Designing a minibinder against 5-formyltetrahydrofolate cyclo-ligase

The target, 5-formyltetrahydrofolate cyclo-ligase from Bacillota: MSKNELRKNVIAGRNAMPLHQIEATSAAIADKVLALPEYIRATTVMAYVDFRNEVQTAFINKSILQQGKRLVVPITDVANKKLIPSQVIHFPNDLTPGTWGILEPKPECVRPVEPGEIDLVIIPGVAFDTAGNRLGYGGGFYDRFLLRIRKDATLVSLAFELQVRPNVYPGEYDVPIHILITEDRVLDFRPKC

The starting binder, 94 residues long: GYLSDEEMEAYFDQLAEILSNAKKSGKFSKAQANSVLFLFVLLANELGFTKSEIRKLFKILKEELKFGDVTDEELEKMFNEALEAVEEAEEEEN

Backbone model:
Amino acid sequence: MSKNELRKNVIAGRNAMPLHQIEATSAAIADKVLALPEYIRATTVMAYVDFRNEVQTAFINKSILQQGKRLVVPITDVANKKLIPSQVIHFPNDLTPGTWGILEPKPECVRPVEPGEIDLVIIPGVAFDTAGNRLGYGGGFYDRFLLRIRKDATLVSLAFELQVRPNVYPGEYDVPIHILITEDRVLDFRPKC
Amino acid sequence: GYLSDEEMEAYFDQLAEILSNAKKSGKFSKAQANSVLFLFVLLANELGFTKSEIRKLFKILKEELKFGDVTDEELEKMFNEALEAVEEAEEEEN
């Protein structure tokens, strides 16, 4: 099985989930995110805005603002093949659909943030194993972005259990995550020592 | 979907290069517009977008990119040809 065959298989499974199940499991995942010590300590949190039946992040993003933390969301700069982290003050009112249909800051609401200011990144993906590997959507945007953040920033991914797979075909240049949260569990891949 | 990660990366690089050059020049040639639309459809399909979703994204792309001297009718034709080409490639893969 190739990476692309795995992506199609997982996305088809995710698309088959009823909306009420997506909402309920996303809520359970959000509760686990908000309880993480790394989240509680974080001042600046970058989080994706969900699209196409991903784990929903709206409650997490509202909670970041309500708790006095700085919410940062990605802008996809296709021409320069990079993510631009941008602060959001009014969620979701500062946002509009971008090139791929994902909500991004309106042009007048772009507030760039230096990657070194981010304490915790909530990272999307298609599939995840139980060793910290992530299969993304194939553009390399997050893998390139994650090279620019602070070394001690916490990397968290959210997934439904159906996205957890035995092999995600990790490559040499893929950046592993620290914590994976599903509706059933919190997996920490960092060495205890 | 049949692209390797290296092919996906290469196609994103091509798309980025064309968009960057068009930003500097202020317009697309007909050949550049055709390449952008093909790469957009190919990459959207590999990202798991449906045909209906890709058509909605095409409407956004037309407004944002301002394809210059290329007419809306020409863009619609290029887009439909790209959809057919990607669909035919998937059928051959199966």

The site had a basic helix carrying K3, N4, R7, K8, I11 and A12, a glycine-rich stretch from Y137 to F141, and a patch formed by V78, A79 and K81. Two further loops presented F51 and R52, and T99 and W100. The binder laid its first helix across the site from K3 to A79, while its second and third helices and the loop between them met the target's R52 and W100. All structures and outcomes here were predicted by computation, and none was measured.

The first mutant carried L3->H and F49->Y and was likely on par with the starting sequence, which remained the working design. In the loop after the binder's second helix, Y49 lay against the target's F51 and R52 as phenylalanine had, and added a hydrogen bond to the backbone of W100. Near the binder's N terminus, H3 gave up leucine's marginal contact with target N4. A few contacts appeared elsewhere, including a salt bridge from binder E46 to target K8, but these gains brought no evident benefit.

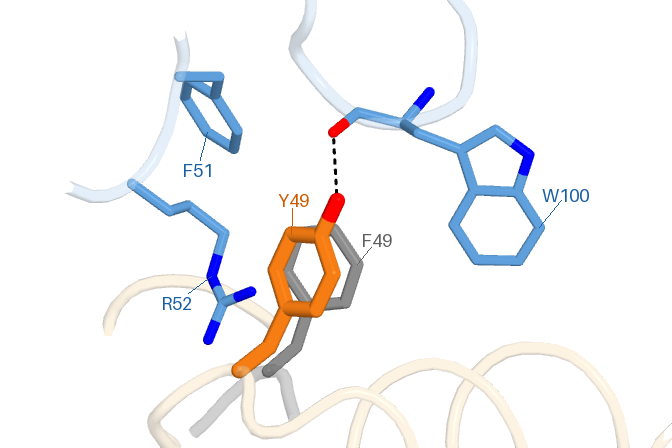
F49->Y beside target F51, R52 and W100, with the old side chain gray, the new one orange and target residues blue. Throughout, dashed lines are the polar contacts of just the one model drawn; only those that persist from model to model count as bonds in the text.

The G1->H and F49->I mutant was set against the working design, and its predicted binding was inferior. Binder G1 had only grazed target K8, whereas F49 had rested on F51 and R52. The mutant could not be placed reliably on the target. A branched isoleucine may have been a poor substitute for a flat ring, though the two changes were not separated.

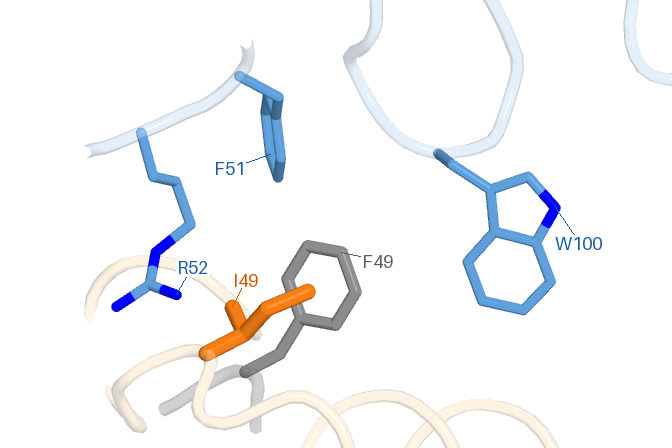
F49->I with target F51, R52 and W100.

With E90->T, predicted binding came out about equal to that of the working design. E90, in the binder's fourth helix, had formed a salt bridge with target K8, and the shorter, neutral threonine made no lasting contact. That ion pair seemed dispensable, as solvent-exposed ones often are.

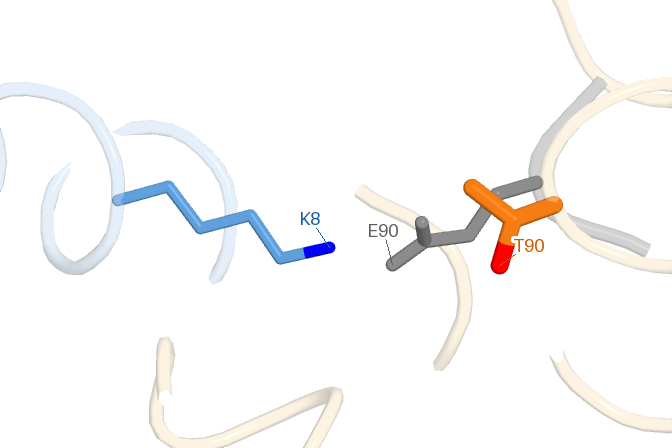
E90->T with target K8.

The modelled affinity conferred by E9->Q and L15->M, both in the first helix, matched that of the working design. Neutral Q9 lost the salt bridges to target K81 and R144 and only skimmed G139, while M15 traded leucine's contact with target V78 for one with W100. The bridge from binder E90 to target K8 also disappeared. Either these charge pairs were worth little or the new packing made up for them.

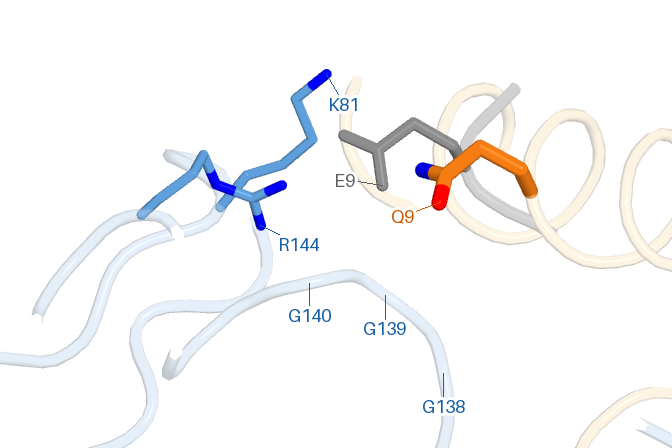
E9->Q with target K81, G138 to G140 and R144.

Expected binding after L3->A and L57->M was on par with that of the working design. A3 brushed target N4 just as leucine had. In the third helix, M57 kept the contact with target W100, suggesting that either flexible, greasy side chain could cover the indole. An added hydrogen bond from binder E64 to the backbone of target T99 made no apparent difference.

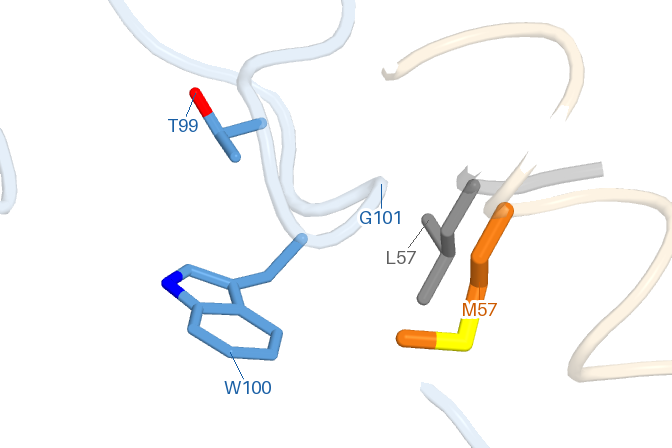
L57->M with target T99, W100 and G101.

E46->Y together with F49->L likely made a poorer binder than the working design. E46, in the second helix, had hydrogen-bonded to target N4, and the mutant had no dependable pose from which to read new contacts. Once again an aliphatic residue at binder position 49 accompanied a loss, although the bulky tyrosine could also have been responsible.

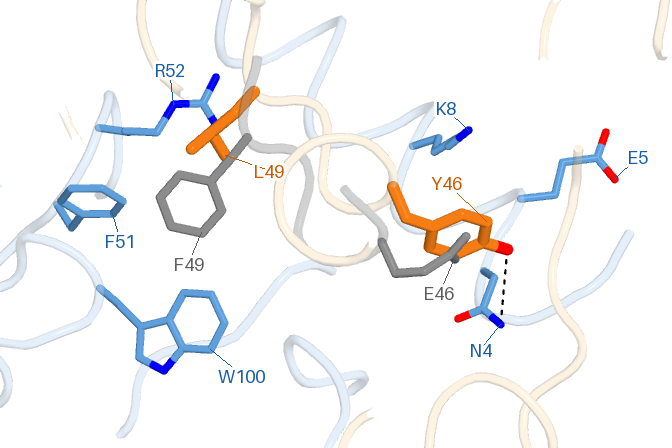
E46->Y and F49->L with target N4, E5, K8, F51, R52 and W100.

When the G1->E and L15->M mutant was compared with the working design, their computed binding was indistinguishable. The terminal glutamate found no stable partner, even though glycine had been near target K8. M15 again shifted from target V78 to W100, and binder F12 picked up target G138. Exchanging one hydrophobic contact for another looked like an even trade, and the starting sequence stayed in place.

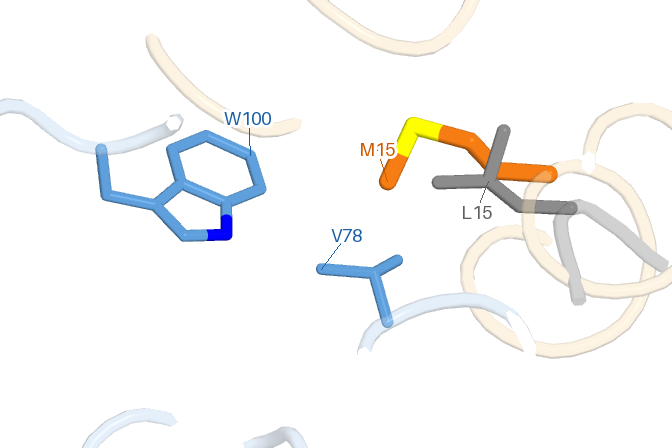
L15->M with target V78 and W100.

With M8->Y, predicted binding came out far stronger than for the working design. Methionine, in the first helix, had scarcely reached target Y137 and G138. Tyrosine packed against target N4 and R7 and hydrogen-bonded to the backbone of Y137, so its rigid ring and polar tip probably tied two parts of the site together. Nearby, binder D5 exchanged its salt bridges with target K3 and R7 for hydrogen bonds to the backbone of K3 and N4, and binder E9 paired with R7. This mutant became the working design.

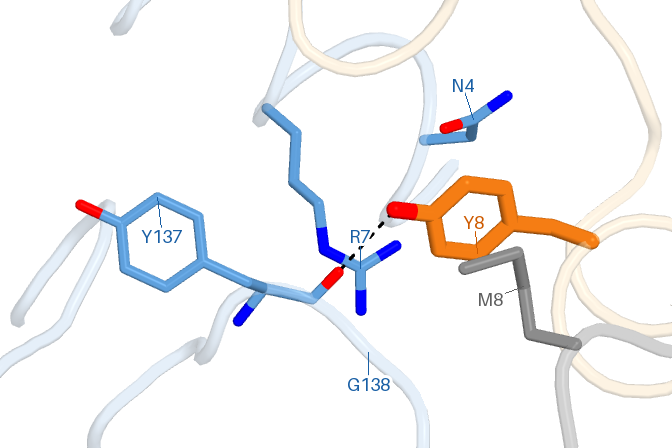
M8->Y with target N4, R7, Y137 and G138.

The modelled affinity conferred by D13->W and F49->E trailed far behind that of the working design, and no trustworthy pose emerged. One change removed the first-helix aspartate that formed a salt bridge with target K81. The other put a carboxylate where a ring had lain on target F51 and R52. Either could have done the damage.

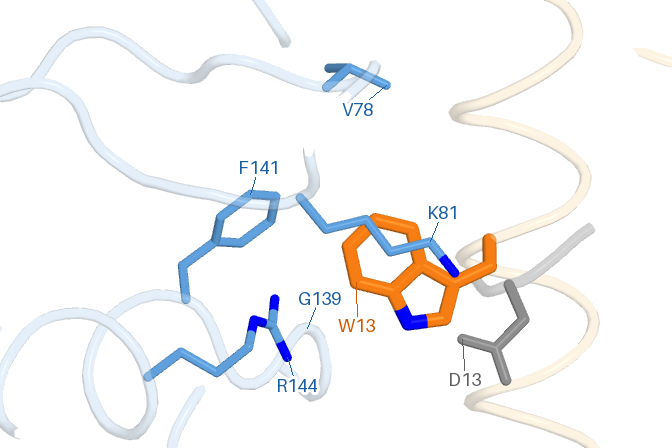
D13->W with target V78, K81, G139, F141 and R144.

Expected binding after D13->W alone was far worse than that of the working design, again without a settled pose. This change was thus enough for a large loss, which left the effect of F49->E unknown. The cause may have been the missing bridge to target K81, the bulk of an indole in aspartate's place, or both.

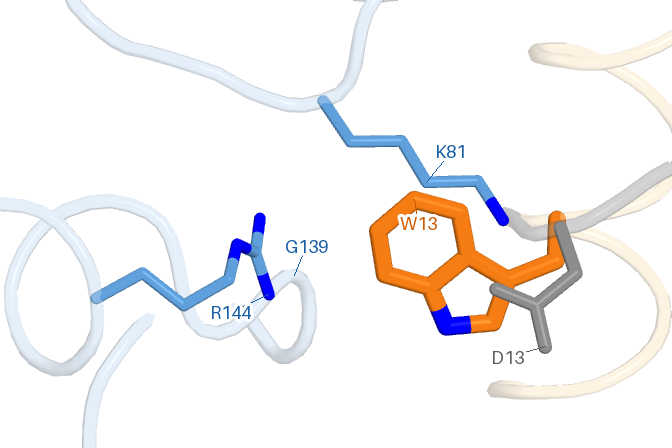
D13->W with target K81, G139 and R144.

F49->Q by itself likely gave a poorer binder than the working design. Glutamine still lay against target R52 but no longer engaged F51. This was the cleanest evidence on binder position 49, and it suggested that an aromatic ring served both target residues better than a flexible polar chain could.

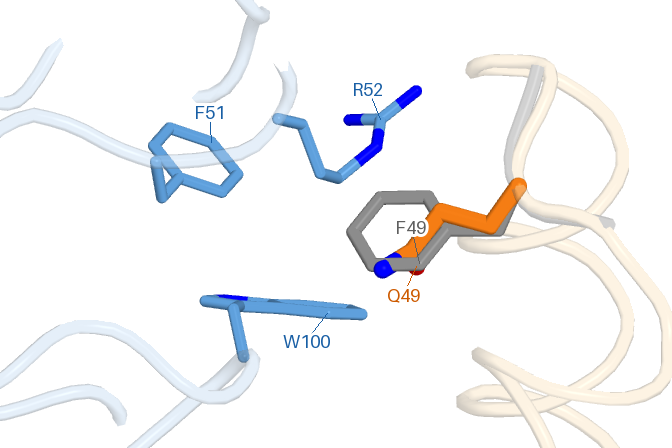
F49->Q with target F51, R52 and W100.

Set against the working design, the G1->S and F12->W mutant was superior in predicted binding. In the first helix, F12 had covered target G138 and G139, and the larger indole kept both while reaching W100 and F141. Glycines leave the backbone exposed, which plausibly suited a broad, flat ring. S1 rested against target K8, where glycine had made no lasting contact, so the credit could not go to tryptophan alone. Binder Y8 also gained target G138, while binder L43 lost W100. Both changes were carried forward.

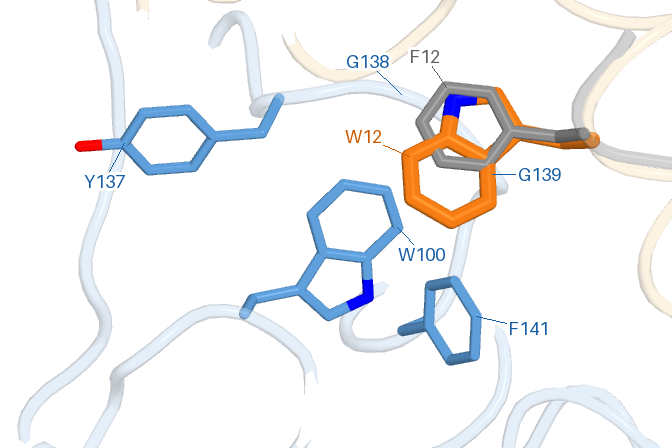
F12->W with target W100, Y137, G138, G139 and F141.

With W12->F and F49->K, computed binding came out far weaker than for the working design. F12 held target G138, G139 and F141 but lost W100, which binder L15 now touched. K49 made only glancing contacts with target F51, R52 and W100, and binder L47 lost its backbone hydrogen bond to R52. Repulsion between lysine and that arginine may have unsettled the loop, though the smaller ring at position 12 could have shared the blame.

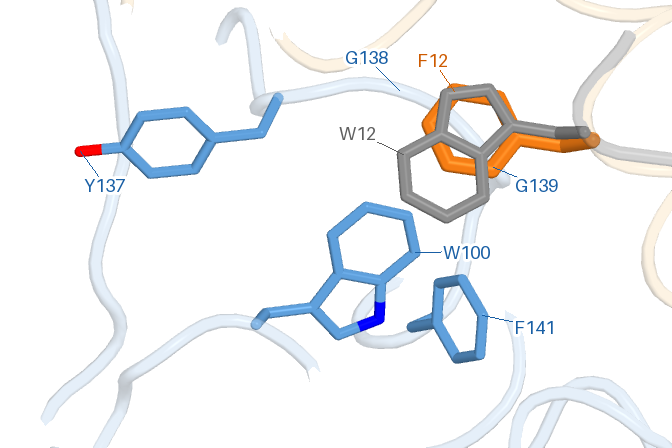
W12->F with target W100, Y137, G138, G139 and F141.

The predicted affinity conferred by S1->T and L3->I about equalled that of the working design, and neither change was kept. T1 sat more loosely against target K8 than serine had. I3 preserved the backbone hydrogen bond that L3 by then made to target N4, an interaction that should depend little on the side chain.

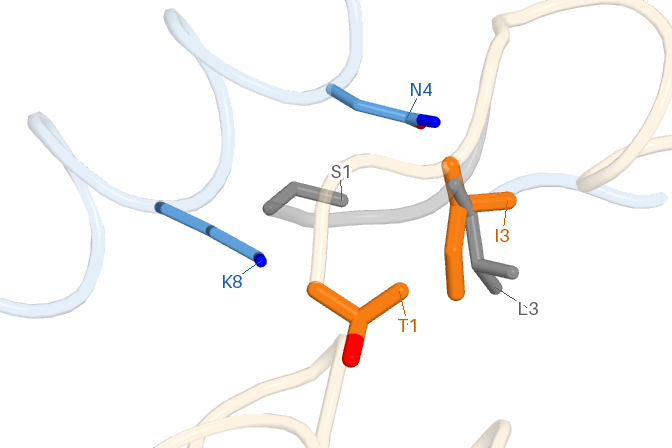
S1->T and L3->I with target N4 and K8.

Modelled binding after G48->L and E64->H was better than that of the working design. L48, in the loop after the second helix, kept glycine's backbone hydrogen bond to target R52 and added packing against K8, I11 and A12, while neighbouring binder L47 gained target R7. In the third helix, H64 stayed against target T99, gave up glutamate's hydrogen bond to it for one to the backbone of P97, and also touched G98. Covering nonpolar surface on the target helix was an attractive explanation, but either change could have helped. Both entered the working design.

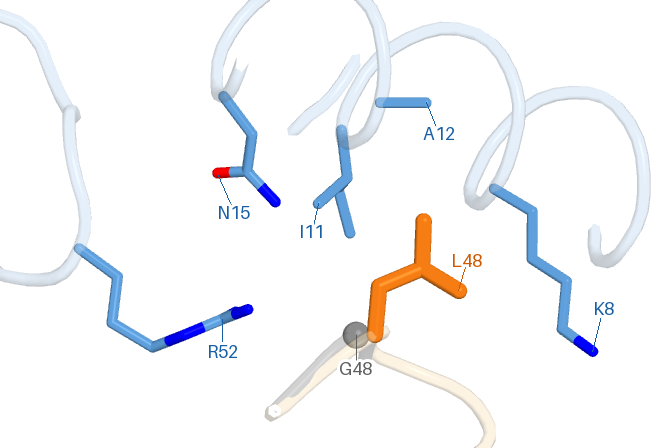
G48->L with target K8, I11, A12, N15 and R52.

K23->R with A44->K likely made a far poorer binder than the working design, and the mutant could not be positioned with confidence. K23, in the first helix, had no persistent target contact, and arginine preserved its charge. A44, in the second helix, had just reached target W100. That made A44->K the likelier culprit, since a long, charged chain may not have fitted where a methyl group sat, but it was not tried alone.

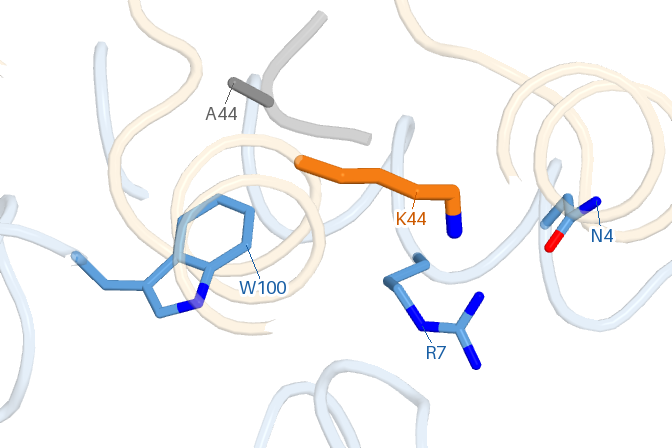
A44->K laid onto the earlier design's pose, with target N4, R7 and W100.

The best design overall combined G1->S, M8->Y, F12->W, G48->L and E64->H. It had a confidently modelled interface and was predicted to bind far better than the starting binder.

Its sequence: SYLSDEEYEAYWDQLAEILSNAKKSGKFSKAQANSVLFLFVLLANELLFTKSEIRKLFKILKEHLKFGDVTDEELEKMFNEALEAVEEAEEEEN

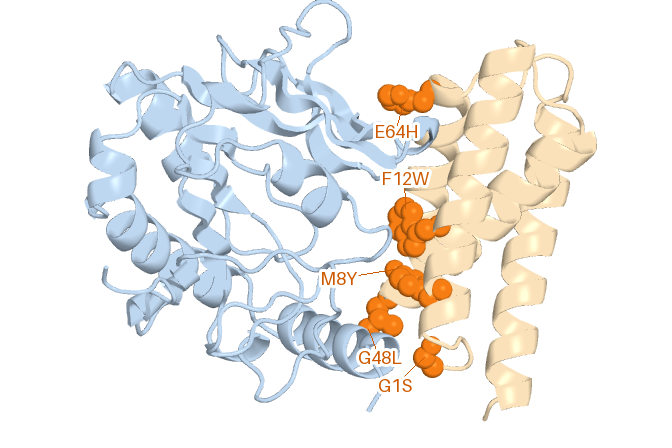
The whole final complex, with the target pale blue, the binder pale orange and side chains that differ from the start as orange spheres.

On the binder's first helix, the predictions favored large aromatics facing the target's glycine-rich stretch. The clearest case was tyrosine at position 8, linking target N4 and R7 to the Y137 backbone. Tryptophan at 12, spanning target W100 to F141, was favored in company with S1. The same helix kept D13 against target K81, and nonpolar L15, A16 and L19 over the V78 and A79 patch.

In the binder's central loop, the predictions favored phenylalanine or tyrosine at 49, with the backbone of 47 and 48 bonded to target R52. Leucine at 48, against target I11 and A12, and histidine at 64, against target P97 to T99, were favored as a pair, while hydrophobic binder residues at 40 and 57 covered W100. Binder positions 3 and 90 tolerated the changes tried. The predictions argued against tryptophan at 13 and glutamine at 49 and, less certainly because those changes came in pairs, against other nonaromatic residues at 49 and lysine at 44.